Designing a minibinder against a Roseateles DUF6714 family protein

The binder covers a largely helical face of its target, a DUF6714 family protein from Roseateles. Aspartates and glutamates line much of this surface, next to a nonpolar patch of phenylalanine, isoleucine and valine.

Target sequence: MSFDSLHEAFSHRAKPGVLISSTELTEDEVAGVLAIGERDWHELTLDTLEENFDAINLMALEAFIYYLPGVMLATLKEDTRNAITAVTVASMLDRTPNPDLWDSHFLARWPQLNVKELSVVADWIVWLGGSGDFALDETSLIRALENLELLKQDAGQAGRLG

The 94-residue minibinder meets this face with helices 1 and 3, and starts from this sequence: QRYDEIFERWRELKRLYRKYRKNPGDEEIIEEIVQVYFEILFEFFRHVFELGSSSDDDEPLFRARKIMARLLRRSRPVLRIVQQVFRRFRRAER

Structure prediction before any mutation:
Amino acid sequence: MSFDSLHEAFSHRAKPGVLISSTELTEDEVAGVLAIGERDWHELTLDTLEENFDAINLMALEAFIYYLPGVMLATLKEDTRNAITAVTVASMLDRTPNPDLWDSHFLARWPQLNVKELSVVADWIVWLGGSGDFALDETSLIRALENLELLKQDAGQAGRLG
Amino acid sequence: QRYDEIFERWRELKRLYRKYRKNPGDEEIIEEIVQVYFEILFEFFRHVFELGSSSDDDEPLFRARKIMARLLRRSRPVLRIVQQVFRRFRRAER
């Protein structure tokens, strides 16, 4: 898994103008999302992500897509797999690998990615499991990889190659 | 009101995790995190039980379900990390 492939796959994404779409966030939750939003994705540190570890679940759809590579990059730069933010992102993919059962939260996010982006995410999931001590077990990571393969097939059929 | 208390405990959980990251060898901080985590779950389930026993109106239970989904999405990763840290402490004590 290389830094170059991550930048190549995600560099076309523009920083979104809208970071928060929900009206039900607390002031603390809003502040956490805005703290992430002060930076471009390649500038994020693991410390910032972990201080605001719930933000990745709370931010608007386009913000999630924009900051997703920031989570992956921060974990790679610091060689740290067992971070709450990393487990959170991987857990989003840990579900029954059947598109008919994907819920609305999943469908709003993951089908937006193109084949190159999804391939980089898959490489990252493999890297997370490579230590043997990641907080999600092998079965969870296999399910995540199965869902990424289904997403790549859909993206490929729709022409979203990257 | 009751959800305000739950979200205050969630803020305390985040504060404790920040403290843990600065002192990763301190088992007592992890024990405090576990305690606060289960206090959040206990308070939430108690509230849901009270709603189910005192009201015929489904609106409060529908809102509780939305809030639970939001809490579970962000609390499960915390539990996974805590479990992994406890495994490490148990191994080191040998």
């Amino acid at each position: 898994m290389s830094f170059d492939s991550l930048h190549e796959a995600f560099s076309h994404r523009a920083k979104p103008g809208v970071l928060i779409s929900s009206t039900e966030l607390t002031e603390d939750e809003v502040a956490g999302v805005l703290a992430i939003g002060e930076r471009d994705w390649h500038e994020l540190t693991l410390d910032t992500l972990e201080e605001n570890f719930d933000a990745i679940n709370l931010m608007a759809l386009e913000a999630f897509i924009y900051y997703l590579p920031g989570v992956m990059l921060a974990t790679l730069k610091e060689d740290t797999r067992n971070a709450i933010t990393a487990v959170t992102v991987a857990s989003m993919l840990d579900r029954t690998p059947n598109p008919d059962l994907w819920d609305s939260h999943f469908l709003a996010r993951w089908p937006q990615l193109n084949v190159k982006e999804l391939s980089v995410v898959a490489d990252w999931i493999v890297w997370l499991g490579g230590s043997g001590d990641f907080a999600l077990d092998e079965t969870s990571l296999i399910r995540a990889l199965e869902n990424l393969e289904l997403l790549k097939q859909d993206a490929g059929q729709a022409g979203r190659l990257g | 009101q009751r959800y305000d208390e739950i979200f205050e405990r969630w803020r305390e959980l985040k504060r404790l995790y920040r403290k843990y990251r600065k002192n990763p060898g301190d088992e007592e901080i992890i024990e405090e995190i576990v305690q606060v985590y289960f206090e959040i779950l206990f308070e939430f389930f108690r509230h849901v039980f009270e709603l189910g026993s005192s009201s015929d109106d489904d609106e409060p239970l529908f809102r509780a379900r939305k809030i639970m989904a939001r809490l579970l999405r962000r609390s499960r990763p915390v539990l996974r990390i805590v479990q992994q840290v406890f495994r490490r402490f148990r191994r080191a004590e040998r």

All structures and binding effects here are inferred by computation, not observed in experiments. Residues belong to the binder unless they are marked as the target's.

Problem: What does R91K/R94Q, at the end of helix 3 and in the tail beyond it, do to the starting design?

Solution: It is predicted to be beneficial, and the variant becomes the current lead. Neither position keeps a lasting contact with the target before or after mutation, so the contacts do not explain the gain.

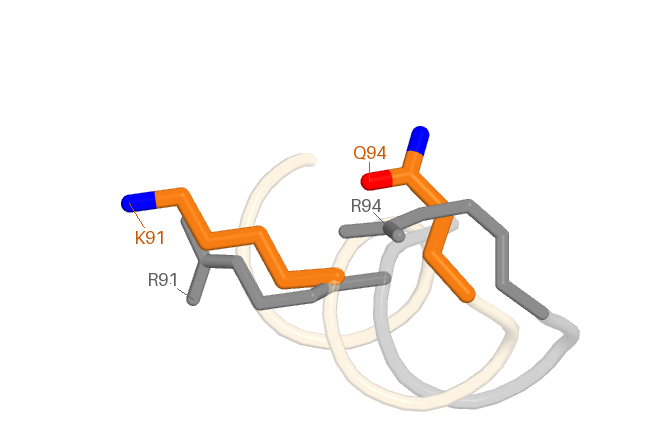
R91K/R94Q is shown with old side chains in gray and new ones in orange; target residues, blue in close-ups, are too distant to appear here. Here and below, any dashes link polar atoms that lie close in one sampled model; the text follows the consensus of the predictions, so the two can differ.

Problem: How does the current lead respond to R80L/R87F in helix 3?

Solution: The pair is predicted to be strongly deleterious. R80 lies against target V87 and L136, whereas L80 meets target I84 and V87. The binder moves, and R74 loses its salt bridge to target D54, so the new nonpolar contact may come at the expense of charge pairing. Position 87 stays off the interface, and the two effects cannot be separated.

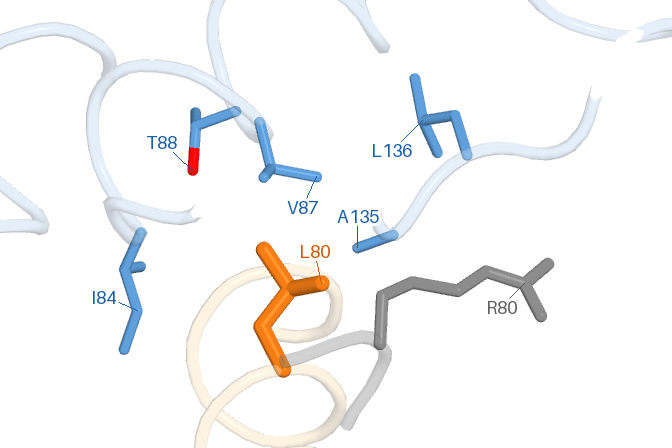
R80L is shown with target I84, V87, T88, A135 and L136.

Problem: What follows from D4S/V78I/I81E, which alters helices 1 and 3?

Solution: This variant outperforms in silico and becomes the current lead. I81 rests on target N82, A83, I84 and V87, while E81 only grazes target V87, A135 and L136. V78 sits against target F53 and I84, while I78 just brushes the phenylalanine. Position 4 remains out of contact. The binder settles differently, bringing R18 to target I84 and letting R21 hydrogen-bond to target N82. A charge at position 81 may release the nonpolar patch to helix 1, though no mutation is tested alone.

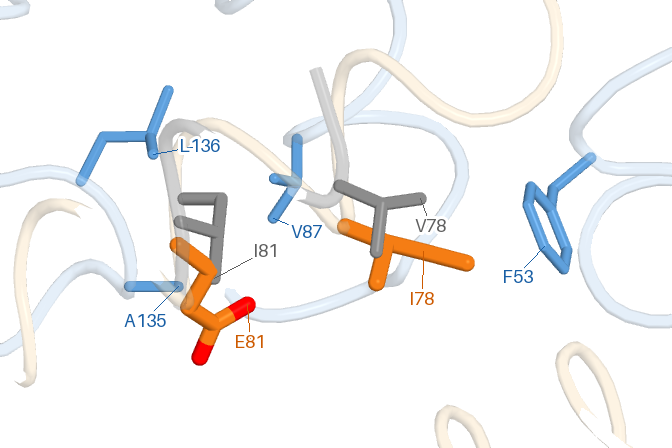
I81E and V78I are shown with target F53, V87, A135 and L136, the old binder overlaid on the new pose.

Problem: How does F7E/R63Y/R76L, spread over both contacting helices, fare?

Solution: It is predicted to be severely damaging, and the binder can no longer be placed reliably. In the current lead, F7 rests on target T26, R63 skims target E24, and R76 hydrogen-bonds to the backbone of target S91 and D94. A leucine side chain cannot make those bonds, which is one possible cause.

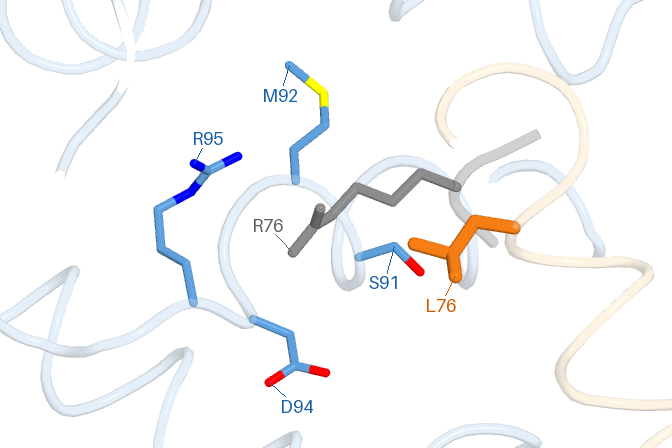
R76L is shown with target S91, M92, D94 and R95.

Problem: What happens when W10F/R73L/R80L makes helices 1 and 3 less polar?

Solution: The variant underperforms badly in silico. F10 lacks the ring NH with which W10 hydrogen-bonds to target D54. L73 gives up the hydrogen bonds to target N57 and H105, and L80 trades a salt bridge with target D94 for contact with target V87 and L136. The binder is displaced, plausibly because these polar anchors vanish together.

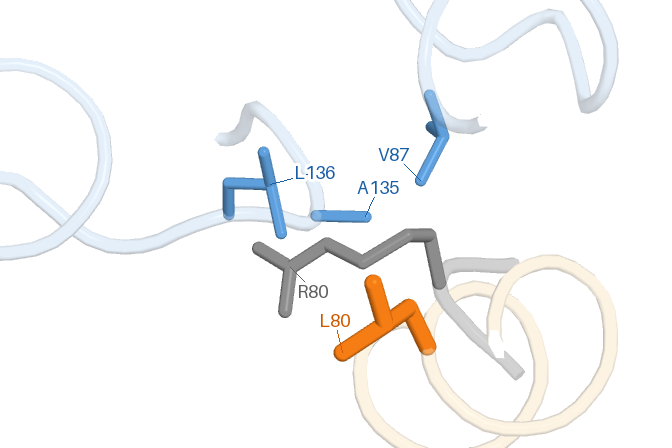
R80L is shown with target V87, A135 and L136, the old binder overlaid on the new pose.

Problem: What is the effect of R74L/R87F in helix 3?

Solution: It is predicted to be deleterious. R74 forms salt bridges with target E29 and D54, whereas L74 offers only uncharged contact with target N57 and L58. W10 also loses its hold on target D54, and F87 drops a faint contact with target D137. Removing a positive charge from between acidic side chains is a likely cost.

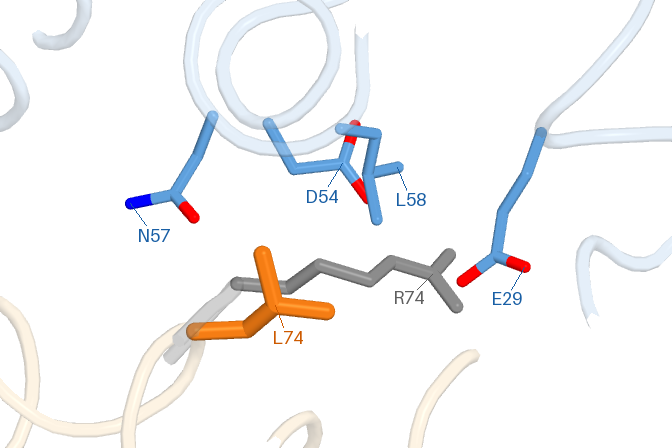
R74L is shown with target E29, D54, N57 and L58.

Problem: How does W10F/Q83E/R87F, in helices 1 and 3, compare with the current lead?

Solution: It underperforms by a wide margin in silico. The hydrogen bond from position 10 to target D54 disappears, R18 leaves target I84, and R21 loses a hydrogen bond to target N82. Neither E83 nor F87 engages the target. W10F is the most visible interface change, but the others may contribute.

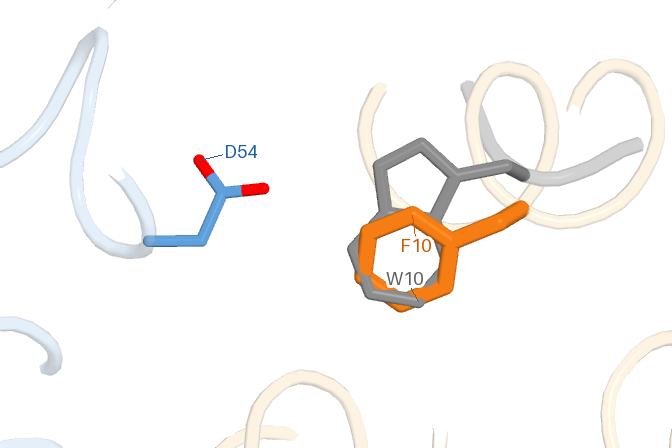
W10F is shown with target D54.

Problem: What comes of P77L/R87F, which removes the proline within helix 3?

Solution: The result is predicted to be highly damaging. P77 fits against target F53, V87 and T88. L77 instead meets target F53 and I84, and as the binder repositions, W10 loses target D54. Leucine usually suits a helix better, but proline's compact ring may suit this surface.

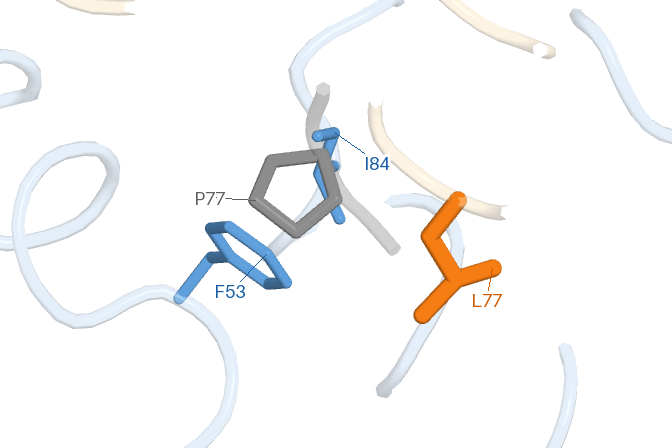
P77L is shown with target F53 and I84, the old binder overlaid on the new pose.

Problem: What if the same mutation has another helix 3 partner, as in P77L/R88N?

Solution: This too is predicted to be strongly deleterious. L77 makes the same exchange, the binder moves, and both F7 and W10 lose contacts. Position 88 merely swaps a glancing contact with target A135 for one with target D133. The similar results point to P77L, without isolating it.

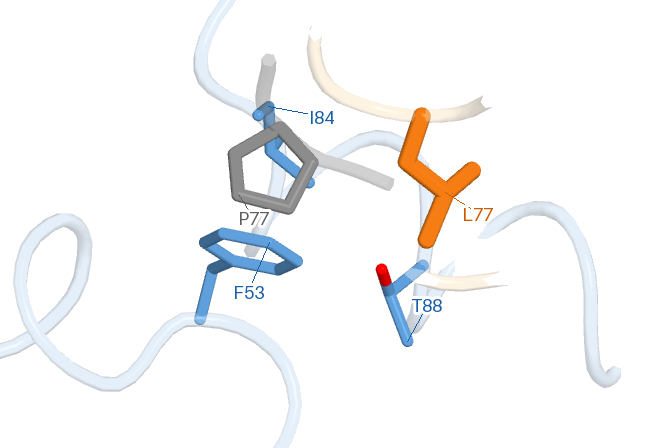
P77L is shown with target F53, I84 and T88, the old binder overlaid on the new pose.

Problem: How does E81V/R87F, which makes helix 3 more hydrophobic, perform?

Solution: It underperforms heavily in silico. Where E81 hardly reaches the target, V81 settles onto target I84 and V87. In the altered arrangement, R18 loses target I84 and R21 loses its bond to the backbone of target N82. This fits the idea that a nonpolar residue here competes with helix 1, although F87 may also matter.

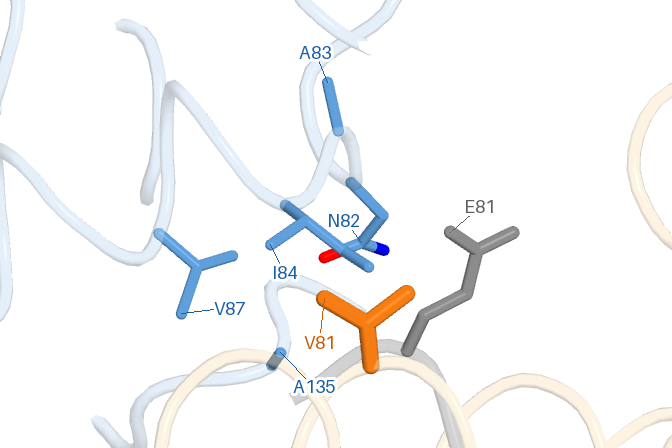
E81V is shown with target N82, A83, I84, V87 and A135, the old binder overlaid on the new pose.

Problem: What does F7V/R80L do by shortening a side chain on each contacting helix?

Solution: It is predicted to be neutral, and the current lead is retained. Position 7 moves its contact from target T26 to target D28. L80 loses the salt bridge but stays against target S91 and D94. The arginine therefore seems dispensable when the binder keeps its place.

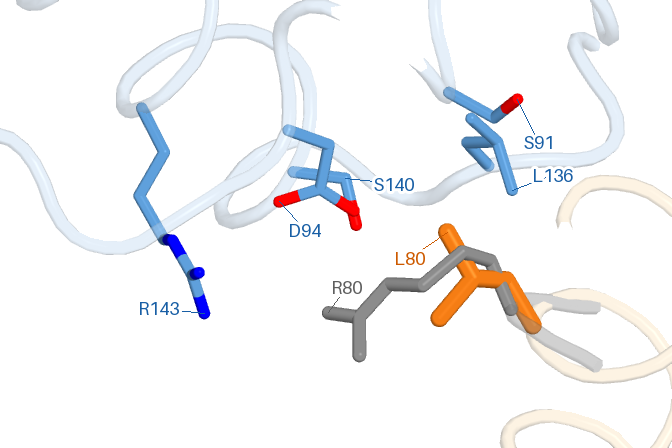
R80L is shown with target S91, D94, L136, S140 and R143.

Problem: What results from rearranging charges on helices 1 and 3 with K14R/R74Q/E81K?

Solution: The combination is predicted to be severely damaging. Q74 hydrogen-bonds to target E29 but forfeits the salt bridges with target E29 and D54. R14 pairs with target D28, E29 and D54, leaving target F53, where K14 rests. K81 reaches target N82, I84 and V87 as the binder moves and R18 leaves that patch. The new salt bridges apparently cannot offset these changes.

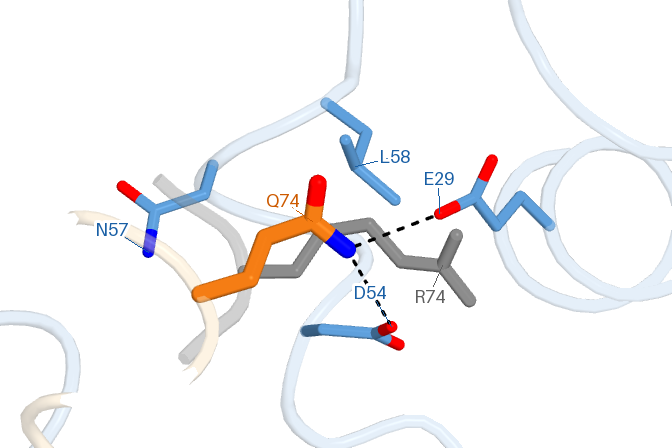
R74Q is shown with target E29, D54, N57 and L58.

Problem: How does R11K/R18Y in helix 1 fare?

Solution: It is predicted to be advantageous, and this variant becomes the current lead. K11 preserves the salt bridge to target D28 and also lies against that residue. Y18 gives up a salt bridge with target E51, but hydrogen-bonds to the backbone of target E50 and E51 and rests on target F53 and I84. A ring tipped with a hydroxyl seems well matched to a nonpolar patch bordered by exposed backbone, though either mutation could supply the gain.

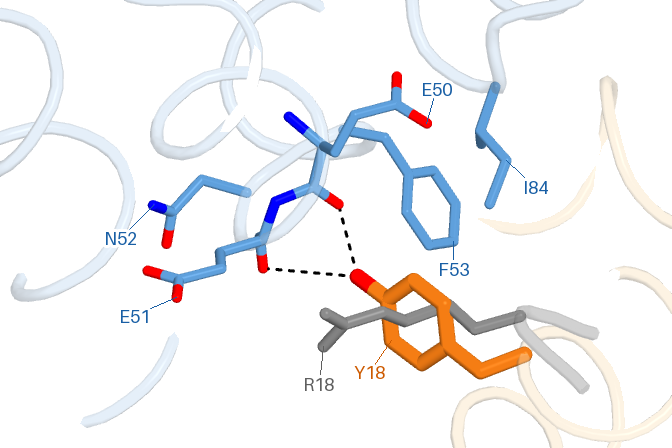
R18Y is shown with target E50, E51, N52, F53 and I84.

Problem: What happens with R80L/E81V at adjacent positions of helix 3?

Solution: The variant greatly underperforms in silico. Position 80 leaves target S91 and D94 for target V87, A135 and L136, while position 81 moves from target A135 to target I84 and V87. The binder shifts, breaking the salt bridge of K11 and the bond from Y18 to target E50. Nonpolar side chains here may draw helix 3 into a less favorable position.

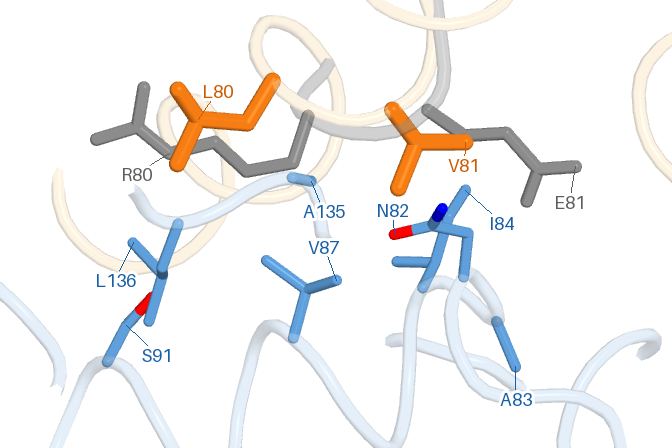
R80L/E81V is shown with target N82, A83, I84, V87, S91, A135 and L136, the old binder overlaid on the new pose.

Problem: What is the effect of Y18R/H47E/R73L, with one mutation in each helix?

Solution: It is predicted to be strongly deleterious. R18 still touches target F53 but loses the tyrosine's backbone hydrogen bonds and its contact with target I84. L73 stays against target N57 and H105 without hydrogen-bonding to the histidine. Position 47 is off the interface, so the losses at 18 and 73 are the more evident candidates.

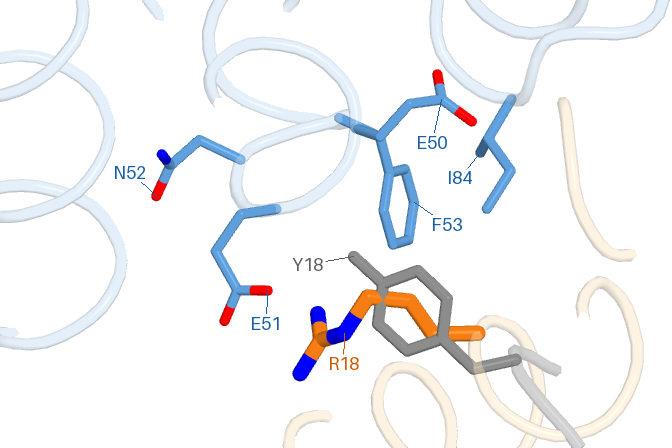
Y18R is shown with target E50, E51, N52, F53 and I84.

Problem: How does Y18R/R80L, in helices 1 and 3, compare with the current lead?

Solution: It underperforms in silico. R18 keeps a hydrogen bond to the backbone of target E51 but no longer covers target F53 and I84. L80 remains beside target S91 and D94, without the salt bridge or hydrogen bond. Because R80L is predicted to be tolerated alongside F7V, losing the tyrosine is the likelier cause.

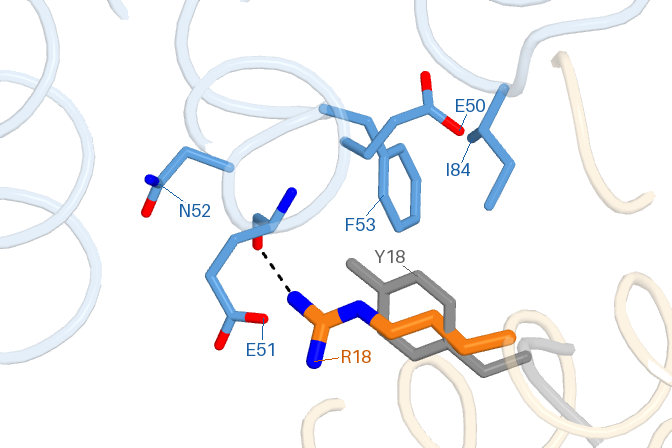
Y18R is shown beside target E50, E51, N52, F53 and I84.

Problem: What does K11R/R87F, in helices 1 and 3, do?

Solution: It is predicted to be highly damaging. R11 pairs with target D28 just as K11 does, and position 87 has no persistent contact in either form. Elsewhere, W10 loses target D54, and K14 and Y18 lose hydrogen bonds to the target's backbone. Contacts at the mutated sites do not explain so large a drop.

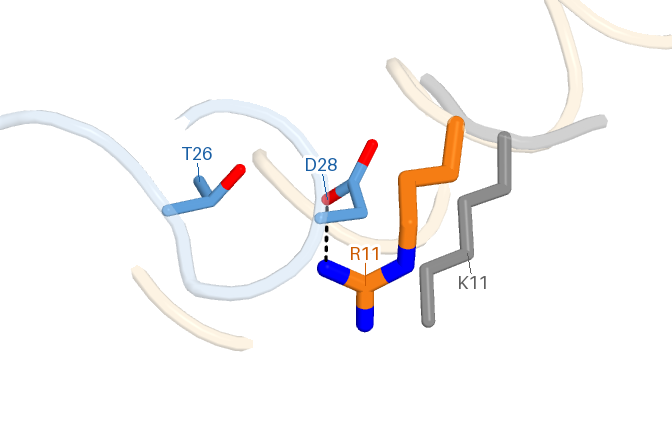
K11R is shown with target T26 and D28.

Problem: How does A69P/R87F in helix 3 perform?

Solution: It underperforms severely in silico, yielding no dependable model of the complex. Neither position holds the target in the current lead. A new proline could distort the helix just ahead of R70, R73 and R74, though F87 may share responsibility.

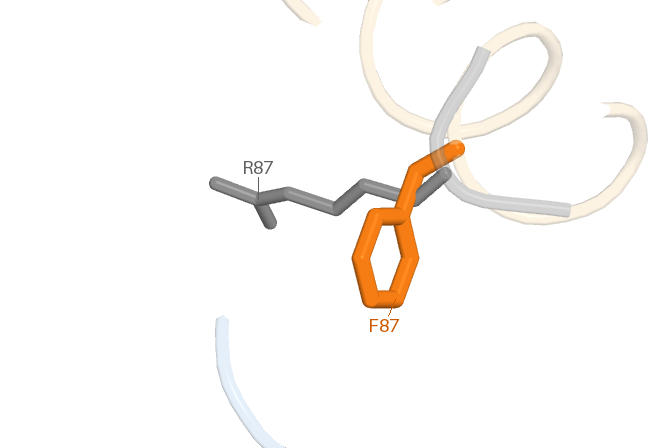
R87F is shown with the variant overlaid on the earlier design's pose and no target residue near enough to draw.

The best design overall is the R11K/R18Y variant, which carries D4S/R11K/R18Y/V78I/I81E/R91K/R94Q relative to the start. It far outperforms the starting design in silico, and its interface is predicted with confidence.

Final sequence: QRYSEIFERWKELKRLYYKYRKNPGDEEIIEEIVQVYFEILFEFFRHVFELGSSSDDDEPLFRARKIMARLLRRSRPILREVQQVFRRFRKAEQ

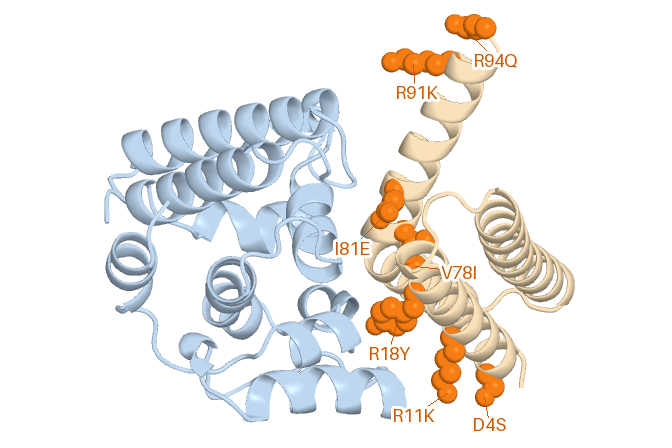
The whole final complex is shown with the target in pale blue, the binder in pale orange and side chains that differ from the start as orange spheres.

Against this target, the predictions favor positive side chains facing the acidic region: K11 at target D28, K14 at target D54, R70 at target E29, and R74 between target E29 and D54, with W10 retained beside target D54. Over target F53 and I84 they favor the aromatic rings of Y17 and Y18, the latter also bonding to backbone, with R21 reaching target N82.

On helix 3, they favor compact P77 against target F53, V87 and T88, nonpolar I78 beside it, and hydrogen-bond donors at 73 and 76 for target H105 and the backbone of target S91 and D94. Glutamate is favored at 81, perhaps because it leaves target I84 to helix 1. Positions 7 and 80 allow some latitude.

The predictions disfavor variants that strip out the polar anchors, put leucine at 77 or proline at 69, or place valine or lysine at 81. Every variant with F87 also underperforms, for no reason its contacts reveal. Since the mutations all come in groups, each preference at a single position remains an inference.